Shaping a nanobody against an archaeal DUF3227 protein

The target is a DUF3227 domain-containing protein, or possibly one domain of it, from a Candidatus Bathyarchaeota archaeon. Its binding site is mostly helical, with some loop residues.

Target sequence: MDEFERLLLKTIDETLRYTFGDVTTQAIYDYLEKKSCPISEIPRKLNTFSIELRMILGTGRRQILGSAAILEKTILKKLCLKLGIEFNEKGPVVFSDYIKKLREVYNHGKVRKF

The binder is a 119-residue nanobody with three binding loops, CDR1 to CDR3. Numbering is sequential along each chain, not an antibody scheme.

Starting binder: QVQLVESGGGLVQAGGSLRLSCAASGSISSDYIVGWYRQAPGKQRELVATILGFGYTGYADSVKGRFTISRDNAKNTVYLQMNSLKPEDTAVYYCRHDLYGGDGLPEYWGQGTQVTVSS

Backbone model:
């Protein structure tokens, strides 16, 4: 697991625990594990993570964002802050696509620091 | 827009049972996690039970085997069945709904319902 993936997992975990508390966060992780998406696999199964969050939390109502979408946006904003990257409201809509973009920027920024 | 109203609290003898209700007022999202929290005087608020989709639930160790959280989607109501009550369960109980609106995390709390367990 590389440095970016560790930061992503830390950001996910912190966001879940801040939002829902430890008991609820553990129940979410237990569900994800049954869906073959244990914590260690999340960085490689981002589409599964995003889909299953919507299944267990709900997708929301028309004109009102659901908990999964709000949570994903919060994770992205916090990750951007930790990376020193400005969050782009017009960036990729799909969570996994946004993470892929952040990884690309992170890798280029890491090289440019030399 | 969505308010959760707790009810069902009261005075009960140790070993007794109570059933708390958490009813949504106004429009309900199909998207929700509901948690039951409690706060005793001088103590921090703690999560005691939570319910997610597909019947997944979580419980604090202090209430496992005694408390059961359930949902009736037809009534837009979440219940906390509390059995084998102990004086240590005395607290104001709150239900809390999931994230709504904006970019922030939800911080809304209802008025709560008092549960008092006598020796």
């Amino acid at each position: 697991m590389d440095e970016f993936e560790r930061l992503l997992l830390k950001t996910i975990d912190e966001t879940l625990r801040y939002t829902f508390g430890d008991v609820t966060t553990q129940a979410i992780y237990d569900y994800l594990e049954k869906k073959s998406c244990p914590i260690s696999e999340i960085p490689r199964k981002l589409n599964t993570f995003s889909i299953e969050l919507r299944m267990i939390l709900g997708t929301g109502r028309r004109q009102i964002l659901g908990s999964a979408a709000i949570l994903e946006k919060t994770i992205l904003k916090k990750l951007c802050l930790k990376l020193g990257i400005e969050f782009n409201e017009k960036g990729p809509v799909v969570f996994s696509d946004y993470i892929k973009k952040l990884r690309e920027v992170y890798n280029h920024g890491k090289v440019r620091k030399f | 827009q969505v308010q959760l109203v707790e009810s069902g609290g009261g005075l009960v003898q140790a070993g007794g049972s109570l059933r708390l209700s958490c009813a949504a007022s106004g429009s309900i999202s199909s998207d929700y996690i509901v948690g039951w929290y409690r706060q005793a005087p001088g103590k921090q608020r703690e999560l005691v039970a939570t319910i997610l989709g597909f019947g997944y639930t979580g419980y604090a160790d202090s209430v496992k085997g005694r408390f059961t959280i359930s949902r009736d989607n037809a009534k837009n109501t979440v219940y906390l069945q509390m059995n084998s009550l102990k004086p240590e369960d005395t607290a104001v109980y709150y239900c809390r709904h999931d994230l709504y609106g904006g970019d922030g995390l939800p911080e809304y709390w209802g008025q709560g319902t008092q549960v008092t367990v006598s020796s």

All structures and binding outcomes here are predicted, not measured. Each round changes the binder and compares it with the current lead, initially the starting design.

Round 1. What does phenylalanine 54 to valine do? In CDR2, Phe54 rests against target Tyr31 and Met55.

Result: The variant is superior by the score and becomes the current lead. Valine keeps both contacts, while the pose shifts and binder Tyr56 leaves target Ile56. The contacts do not explain the gain, though the ring seems dispensable.

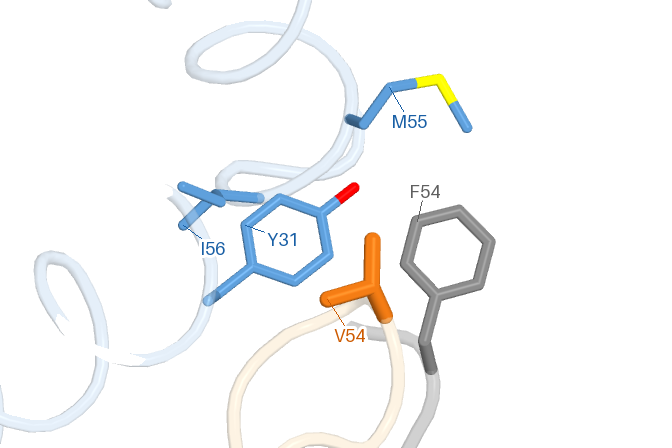
Phenylalanine 54 to valine beside target Tyr31, Met55 and Ile56, with the old side chain gray, the new orange and the target blue. In every panel, a dashed line is a polar contact in that particular model; the text follows the consensus of the predictions, so the two can differ.

Round 2. How does threonine 50 to asparagine fare? Thr50, in CDR2, packs against and hydrogen-bonds to target Thr24.

Result: It is far inferior by the score, with no reliable pose. Asparagine is polar too, but its longer reach may misplace the bonding group.

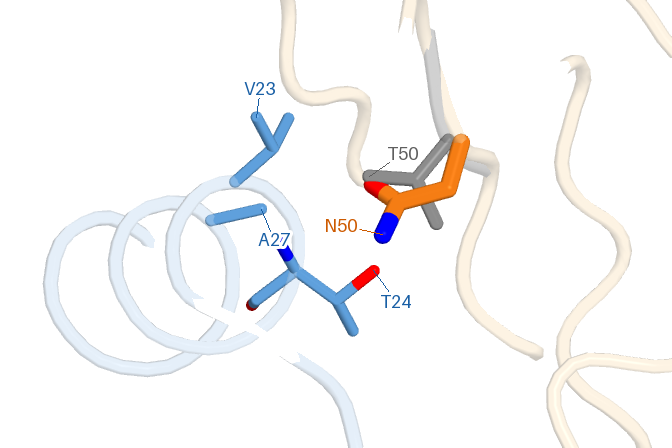
Threonine 50 to asparagine, overlaid on the lead's pose near target Val23 and Thr24.

Round 3. What about threonine 50 to tyrosine, at that same contact with target Thr24?

Result: This too is far inferior, and no dependable pose emerges. Tyrosine retains a hydroxyl, but on a ring that probably needs too much room.

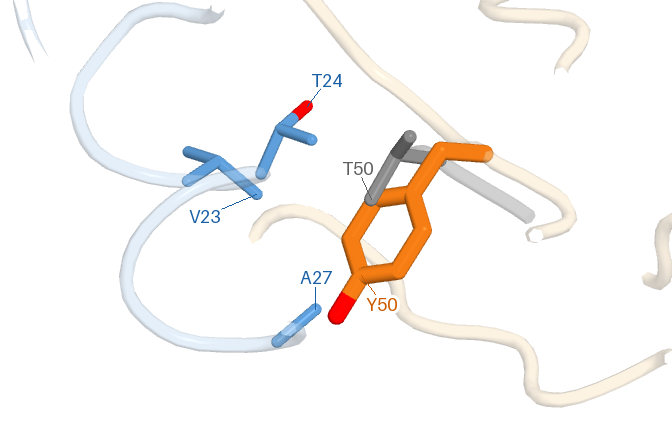
Threonine 50 to tyrosine near target Val23, Thr24 and Ala27.

Round 4. What follows from threonine 50 to serine with leucine 52 to asparagine? Thr50 bonds to target Thr24, and CDR2's Leu52 lies against target Ala27, Ile28 and Ile56.

Result: The score rates the pair far inferior, and the pose is uncertain. An amide plausibly suits that nonpolar patch poorly, but the two effects cannot be separated.

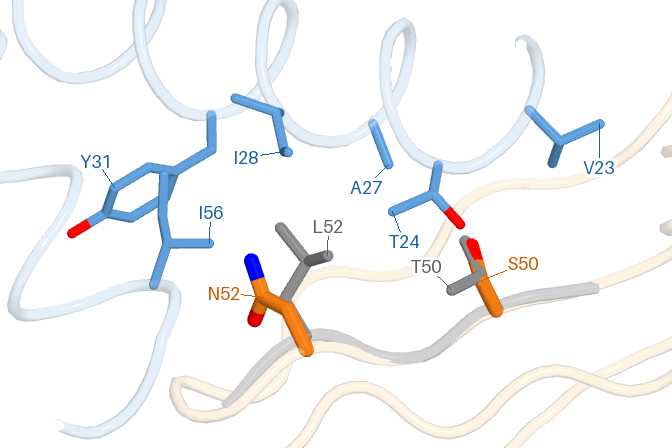
Threonine 50 to serine and leucine 52 to asparagine, overlaid on the lead's pose near target Thr24, Ile28 and Ile56.

Round 5. How do leucine 52 to isoleucine and glycine 101 to leucine fare? Leu52 covers target Ala27, Ile28 and Ile56, while CDR3's Gly101 has no consistent contact.

Result: Together they are far inferior, without a trustworthy pose. Isoleucine's earlier branch may fit badly, or CDR3 may need glycine's flexibility.

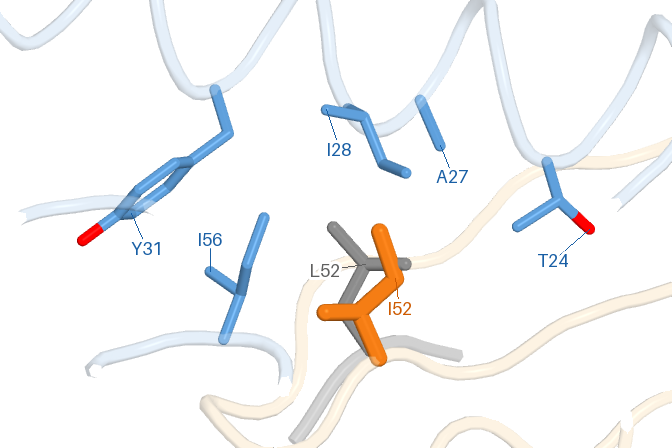
Leucine 52 to isoleucine near target Ala27, Ile28 and Ile56.

Round 6. What does tyrosine 59 to valine do? Tyr59, in CDR2, only grazes target Val23.

Result: The variant is about level by the score, so the lead stands. Valine grazes the same residue, and binder Asp31 loses target Gly58. Position 59 appears peripheral.

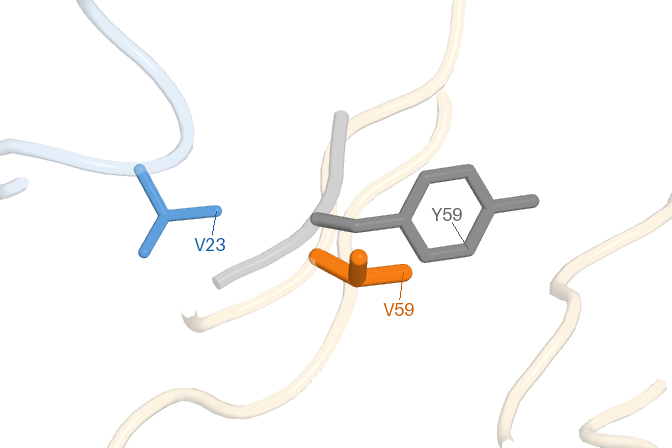
Tyrosine 59 to valine beside target Val23.

Round 7. What comes of aspartate 31 to asparagine with glycine 53 to alanine? CDR1's Asp31 meets target Gly58, and CDR2's Gly53 shares a backbone hydrogen bond with target Ile56.

Result: The pair is superior by the score, and both changes carry forward. Asn31 brushes target Leu57, Gly58 and Thr59, Ala53 keeps the backbone bond, and binder Ile33 loses target Thr24. Removing a charge or stiffening CDR2 could each help.

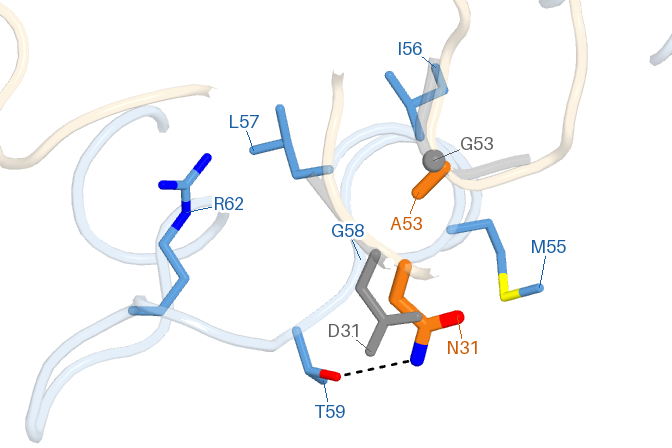
Aspartate 31 to asparagine and glycine 53 to alanine near target Ile56, Leu57, Gly58 and Thr59.

Round 8. What about valine 54 to glutamine with leucine 99 to tryptophan? Val54 touches target Tyr31 and Met55, while CDR3's Leu99 has no steady partner.

Result: By the score, this is inferior. Gln54 keeps only Met55, Trp99 skims target Ser67, and binder Ala53 gains packing on target Ile56. Losing the Tyr31 contact may contribute.

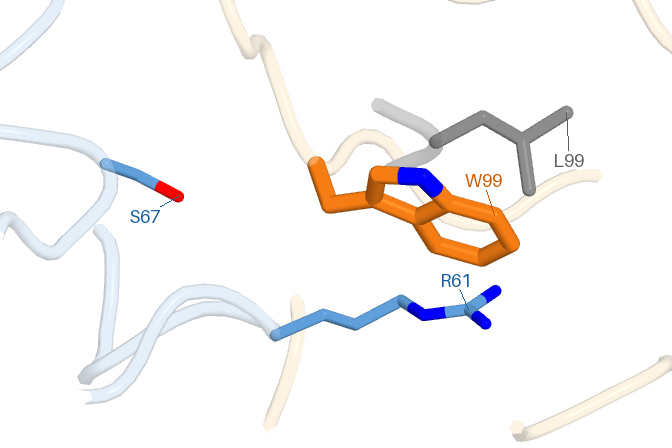
Leucine 99 to tryptophan near target Arg61 and Ser67.

Round 9. How do aspartate 98 to glutamine and glycine 102 to glutamine fare in CDR3? Asp98 forms a salt bridge with target Arg62, and Gly102 makes no lasting contact.

Result: This design is superior by the score and takes the lead. Gln98 packs against target Phe20 and Thr24, hydrogen-bonding to the former's backbone and to the latter. Gln102 just reaches target Ile70, and binder Ile33 regains Thr24. The new bonds plausibly outweigh the salt bridge, though neither change is tested alone.

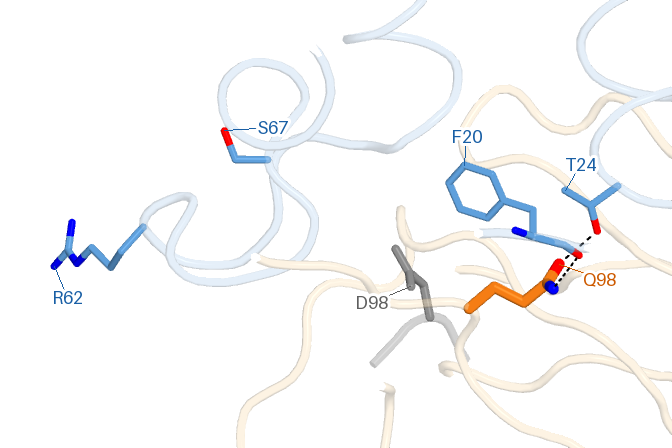
Aspartate 98 to glutamine among target Phe20, Thr24 and Arg62.

Round 10. What follows from isoleucine 33 to glutamine with valine 54 to leucine? CDR1's Ile33 contacts target Phe20, Thr24, Ile56 and Leu57. Val54 meets target Tyr31 and Met55, with a backbone bond to the latter.

Result: The combination is far inferior. Gln33 only skims Phe20 and Thr24, and Leu54 keeps its packing but loses the bond. Binder Thr50 and Gln98 both lose their bonds to Thr24, suggesting a wider disturbance.

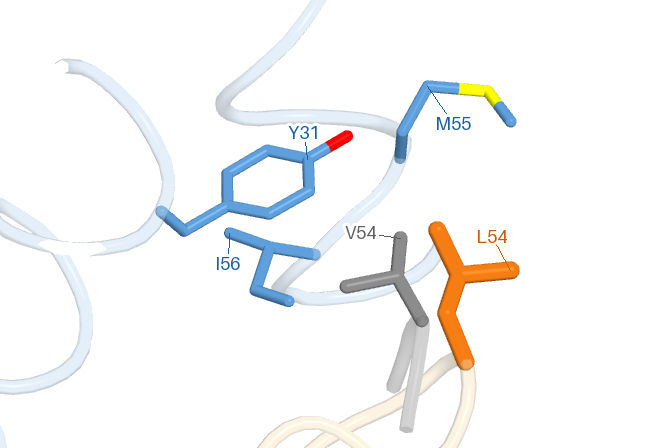
Valine 54 to leucine beside target Tyr31 and Met55.

Round 11. What does leucine 52 to methionine do at the patch formed by target Ala27, Ile28 and Ile56?

Result: The score finds it far inferior. Methionine reaches the same residues, although binder Thr50 loses target Val23. The contacts hardly explain so large a drop, but leucine's particular shape may matter.

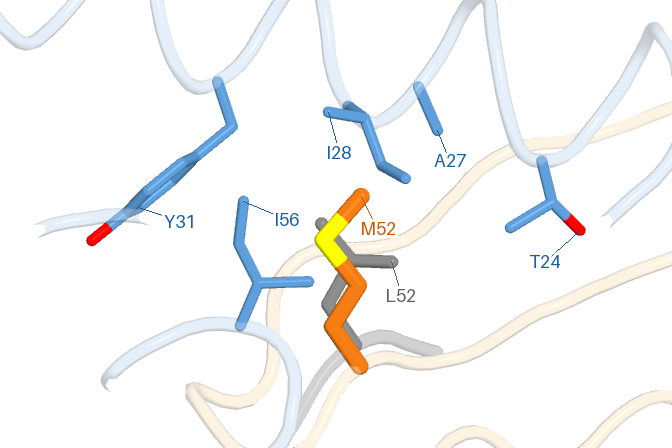
Leucine 52 to methionine against target Ala27, Ile28 and Ile56.

Round 12. How do threonine 50 to isoleucine and tyrosine 100 to phenylalanine fare? Thr50 touches target Val23 and bonds to Thr24. CDR3's Tyr100 lies against target Thr19, Ile70 and Leu71.

Result: They are inferior by the score. Phe100 adds target Phe20, Gly66 and Ser67, but Ile50 retains only packing on Thr24, and binder Ile33 loses Phe20 and Thr24. The missing hydroxyl at 50 is a plausible cause.

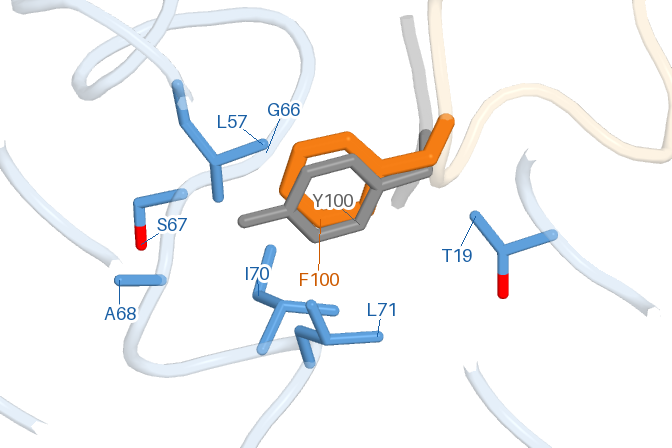
Tyrosine 100 to phenylalanine near target Thr19, Ser67, Ile70 and Leu71.

Round 13. What about tyrosine 100 to leucine with glutamine 102 to proline? Tyr100 covers target Thr19, Ile70 and Leu71, and Gln102 grazes Ile70.

Result: The score is essentially unchanged, and the lead stays. Leu100 keeps those partners and adds target Phe20 and Ser67. Pro102 has no stable contact, and binder Gln98 loses its bond to target Thr24. Nonpolar bulk at 100 seems sufficient without a ring.

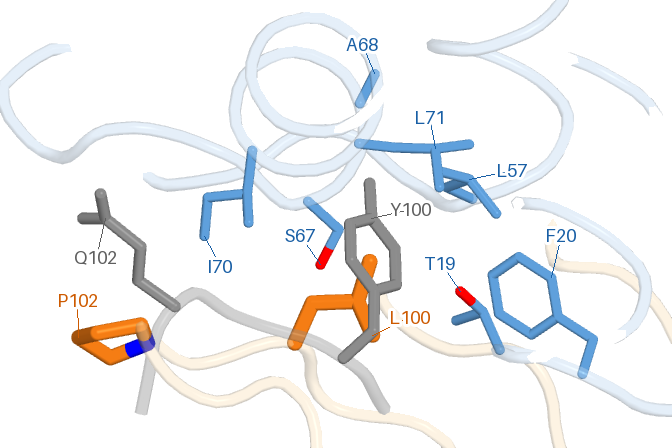
Tyrosine 100 to leucine and glutamine 102 to proline near target Thr19, Phe20, Ile70 and Leu71.

Round 14. What comes of tyrosine 56 to phenylalanine with tyrosine 100 to glutamate? CDR2's Tyr56 spans target Ala27, Asp30, Tyr31 and Lys34, while Tyr100 covers Thr19, Ile70 and Leu71.

Result: This pair is far inferior and yields no credible pose. A charge beside Ile70 and Leu71 is probably costly, though the hydroxyl lost at 56 may also count.

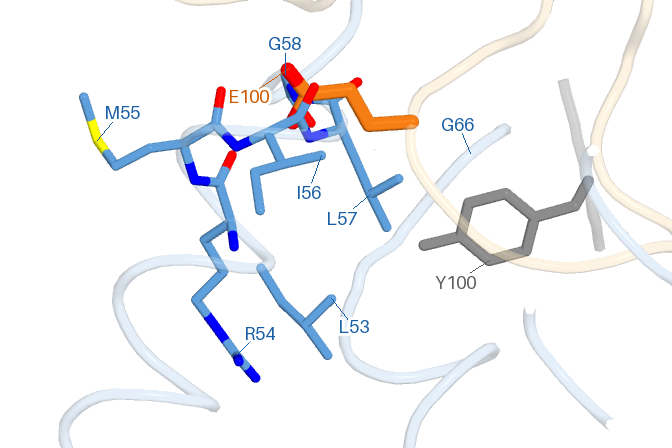
Tyrosine 100 to glutamate, overlaid on the lead's pose near target Ile56, Leu57 and Gly66.

Round 15. How do tyrosine 32 to lysine and tyrosine 56 to leucine fare? CDR1's Tyr32 brushes target Leu57, and Tyr56 spans target Ala27, Asp30, Tyr31 and Lys34.

Result: By the score, they are far inferior. Lys32 grazes target Gln63, Leu56 keeps only Tyr31, and binder Ile33 and Thr50 shed contacts. Leucine may be too short to cover this helix face.

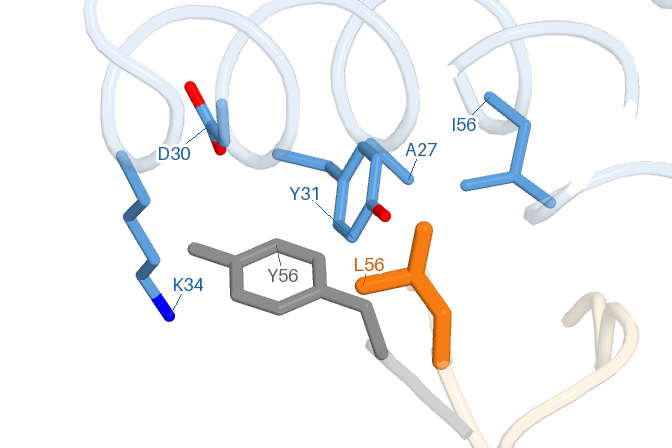
Tyrosine 56 to leucine near target Ala27, Asp30, Tyr31 and Lys34.

Round 16. What follows from threonine 50 to serine with tyrosine 100 to serine? Thr50 engages target Val23 and Thr24, and Tyr100 engages Thr19, Ile70 and Leu71.

Result: The design is inferior. Ser50 keeps the Thr24 hydrogen bond but loses Val23, and Ser100 trades its former partners for packing and a bond with target Ser67. Polar contacts apparently cannot replace the lost nonpolar surface.

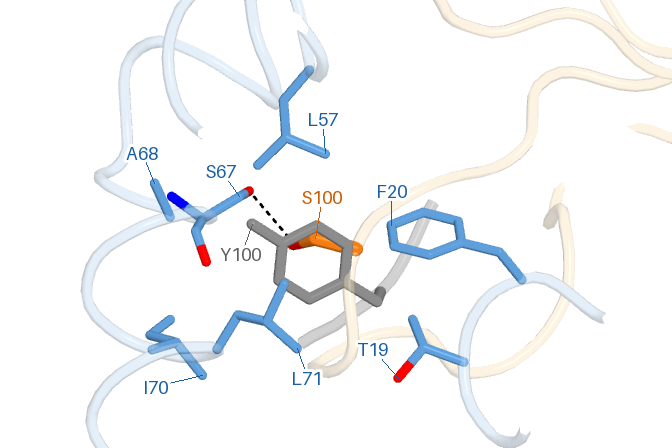
Tyrosine 100 to serine near target Ser67, Ile70 and Leu71.

Round 17. What does tyrosine 56 to asparagine do alone, where the ring spans target Ala27, Asp30, Tyr31 and Lys34?

Result: It is far inferior by the score. Asn56 retains only Tyr31, and binder Ile33 loses target Ile56 and Leu57, although Gln98 gains a bond to target Thr19's backbone. The broad ring probably steadies neighboring contacts too.

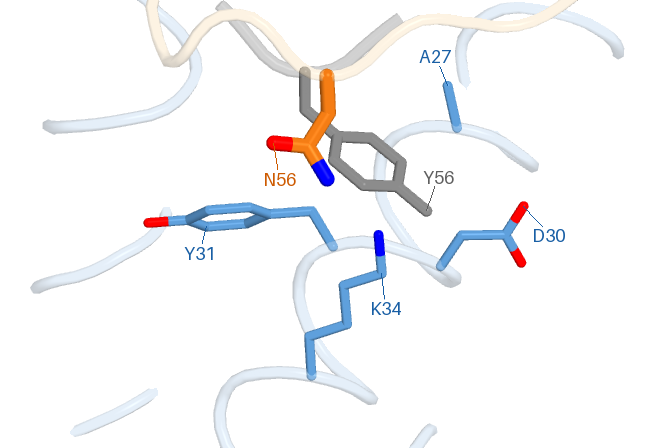
Tyrosine 56 to asparagine near target Ala27, Asp30, Tyr31 and Lys34.

Round 18. What about isoleucine 33 to glutamine alone, amid target Phe20, Thr24, Ile56 and Leu57?

Result: The score again comes out far inferior. Gln33 manages only a faint contact with Thr24, suggesting that this largely hydrophobic patch rejects an amide. This change could by itself account for round 10.

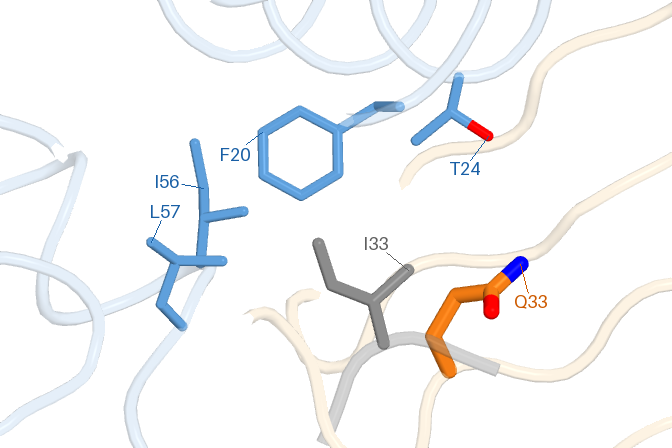
Isoleucine 33 to glutamine near target Phe20, Thr24, Ile56 and Leu57.

Round 19. How does threonine 57 to isoleucine fare? Thr57, in CDR2, lightly touches target Ala27.

Result: It is inferior by the score. Ile57 touches just as lightly, but binder Ala53 loses target Leu57 and binder Tyr56 loses Ala27. The effect may be indirect, through the loop's shape.

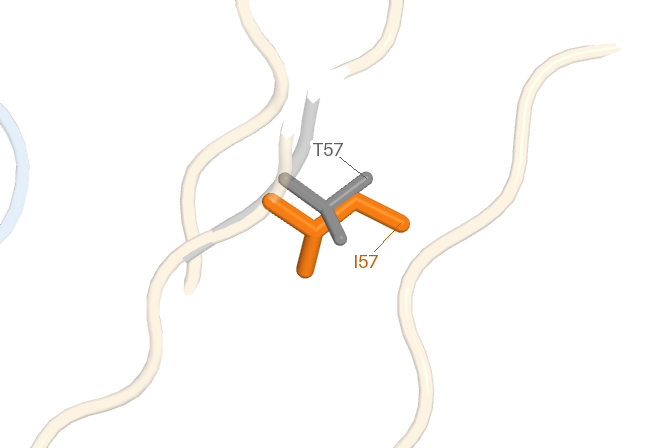
Threonine 57 to isoleucine, with no target residue close enough to draw.

The best design is the round 9 lead, carrying Asn31, Ala53, Val54, Gln98 and Gln102. It is far superior to the start by the score, and its interface is confidently predicted.

Final binder: QVQLVESGGGLVQAGGSLRLSCAASGSISSNYIVGWYRQAPGKQRELVATILAVGYTGYADSVKGRFTISRDNAKNTVYLQMNSLKPEDTAVYYCRHQLYGQDGLPEYWGQGTQVTVSS

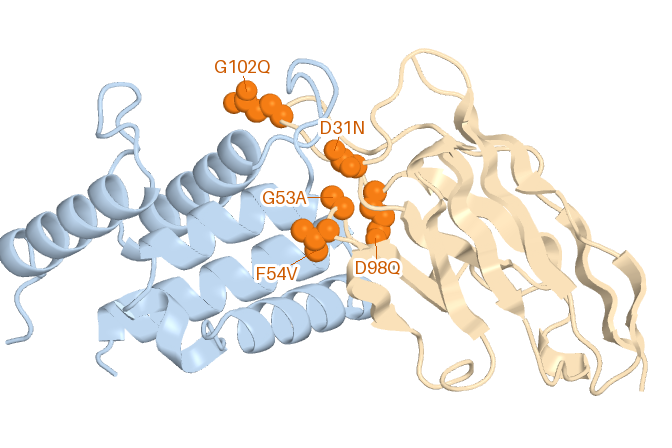
The final complex, with the target pale blue, the binder pale orange and the changed side chains as orange spheres.

The predictions favor close-fitting hydrophobic side chains at the center: binder Ile33 against target Phe20, Ile56 and Leu57, and binder Leu52 against target Ala27, Ile28 and Ile56. Around target Thr24, they favor hydrogen bonds from a compact Thr50 and a neutral Gln98. Binder Ala53 and Val54 supply backbone bonds to target Ile56 and Met55, and framework Leu47 meets target Val23. Binder position 56 appears to need tyrosine's broad ring across target Ala27 to Lys34, while position 100 accepts tyrosine or leucine against target Ile70 and Leu71.

The predictions disfavor replacing Thr50 or Leu52, even with similar residues, making position 33 polar, or shrinking Tyr56. Small polar or charged residues at 100 also look unpromising, though they appear only in paired changes.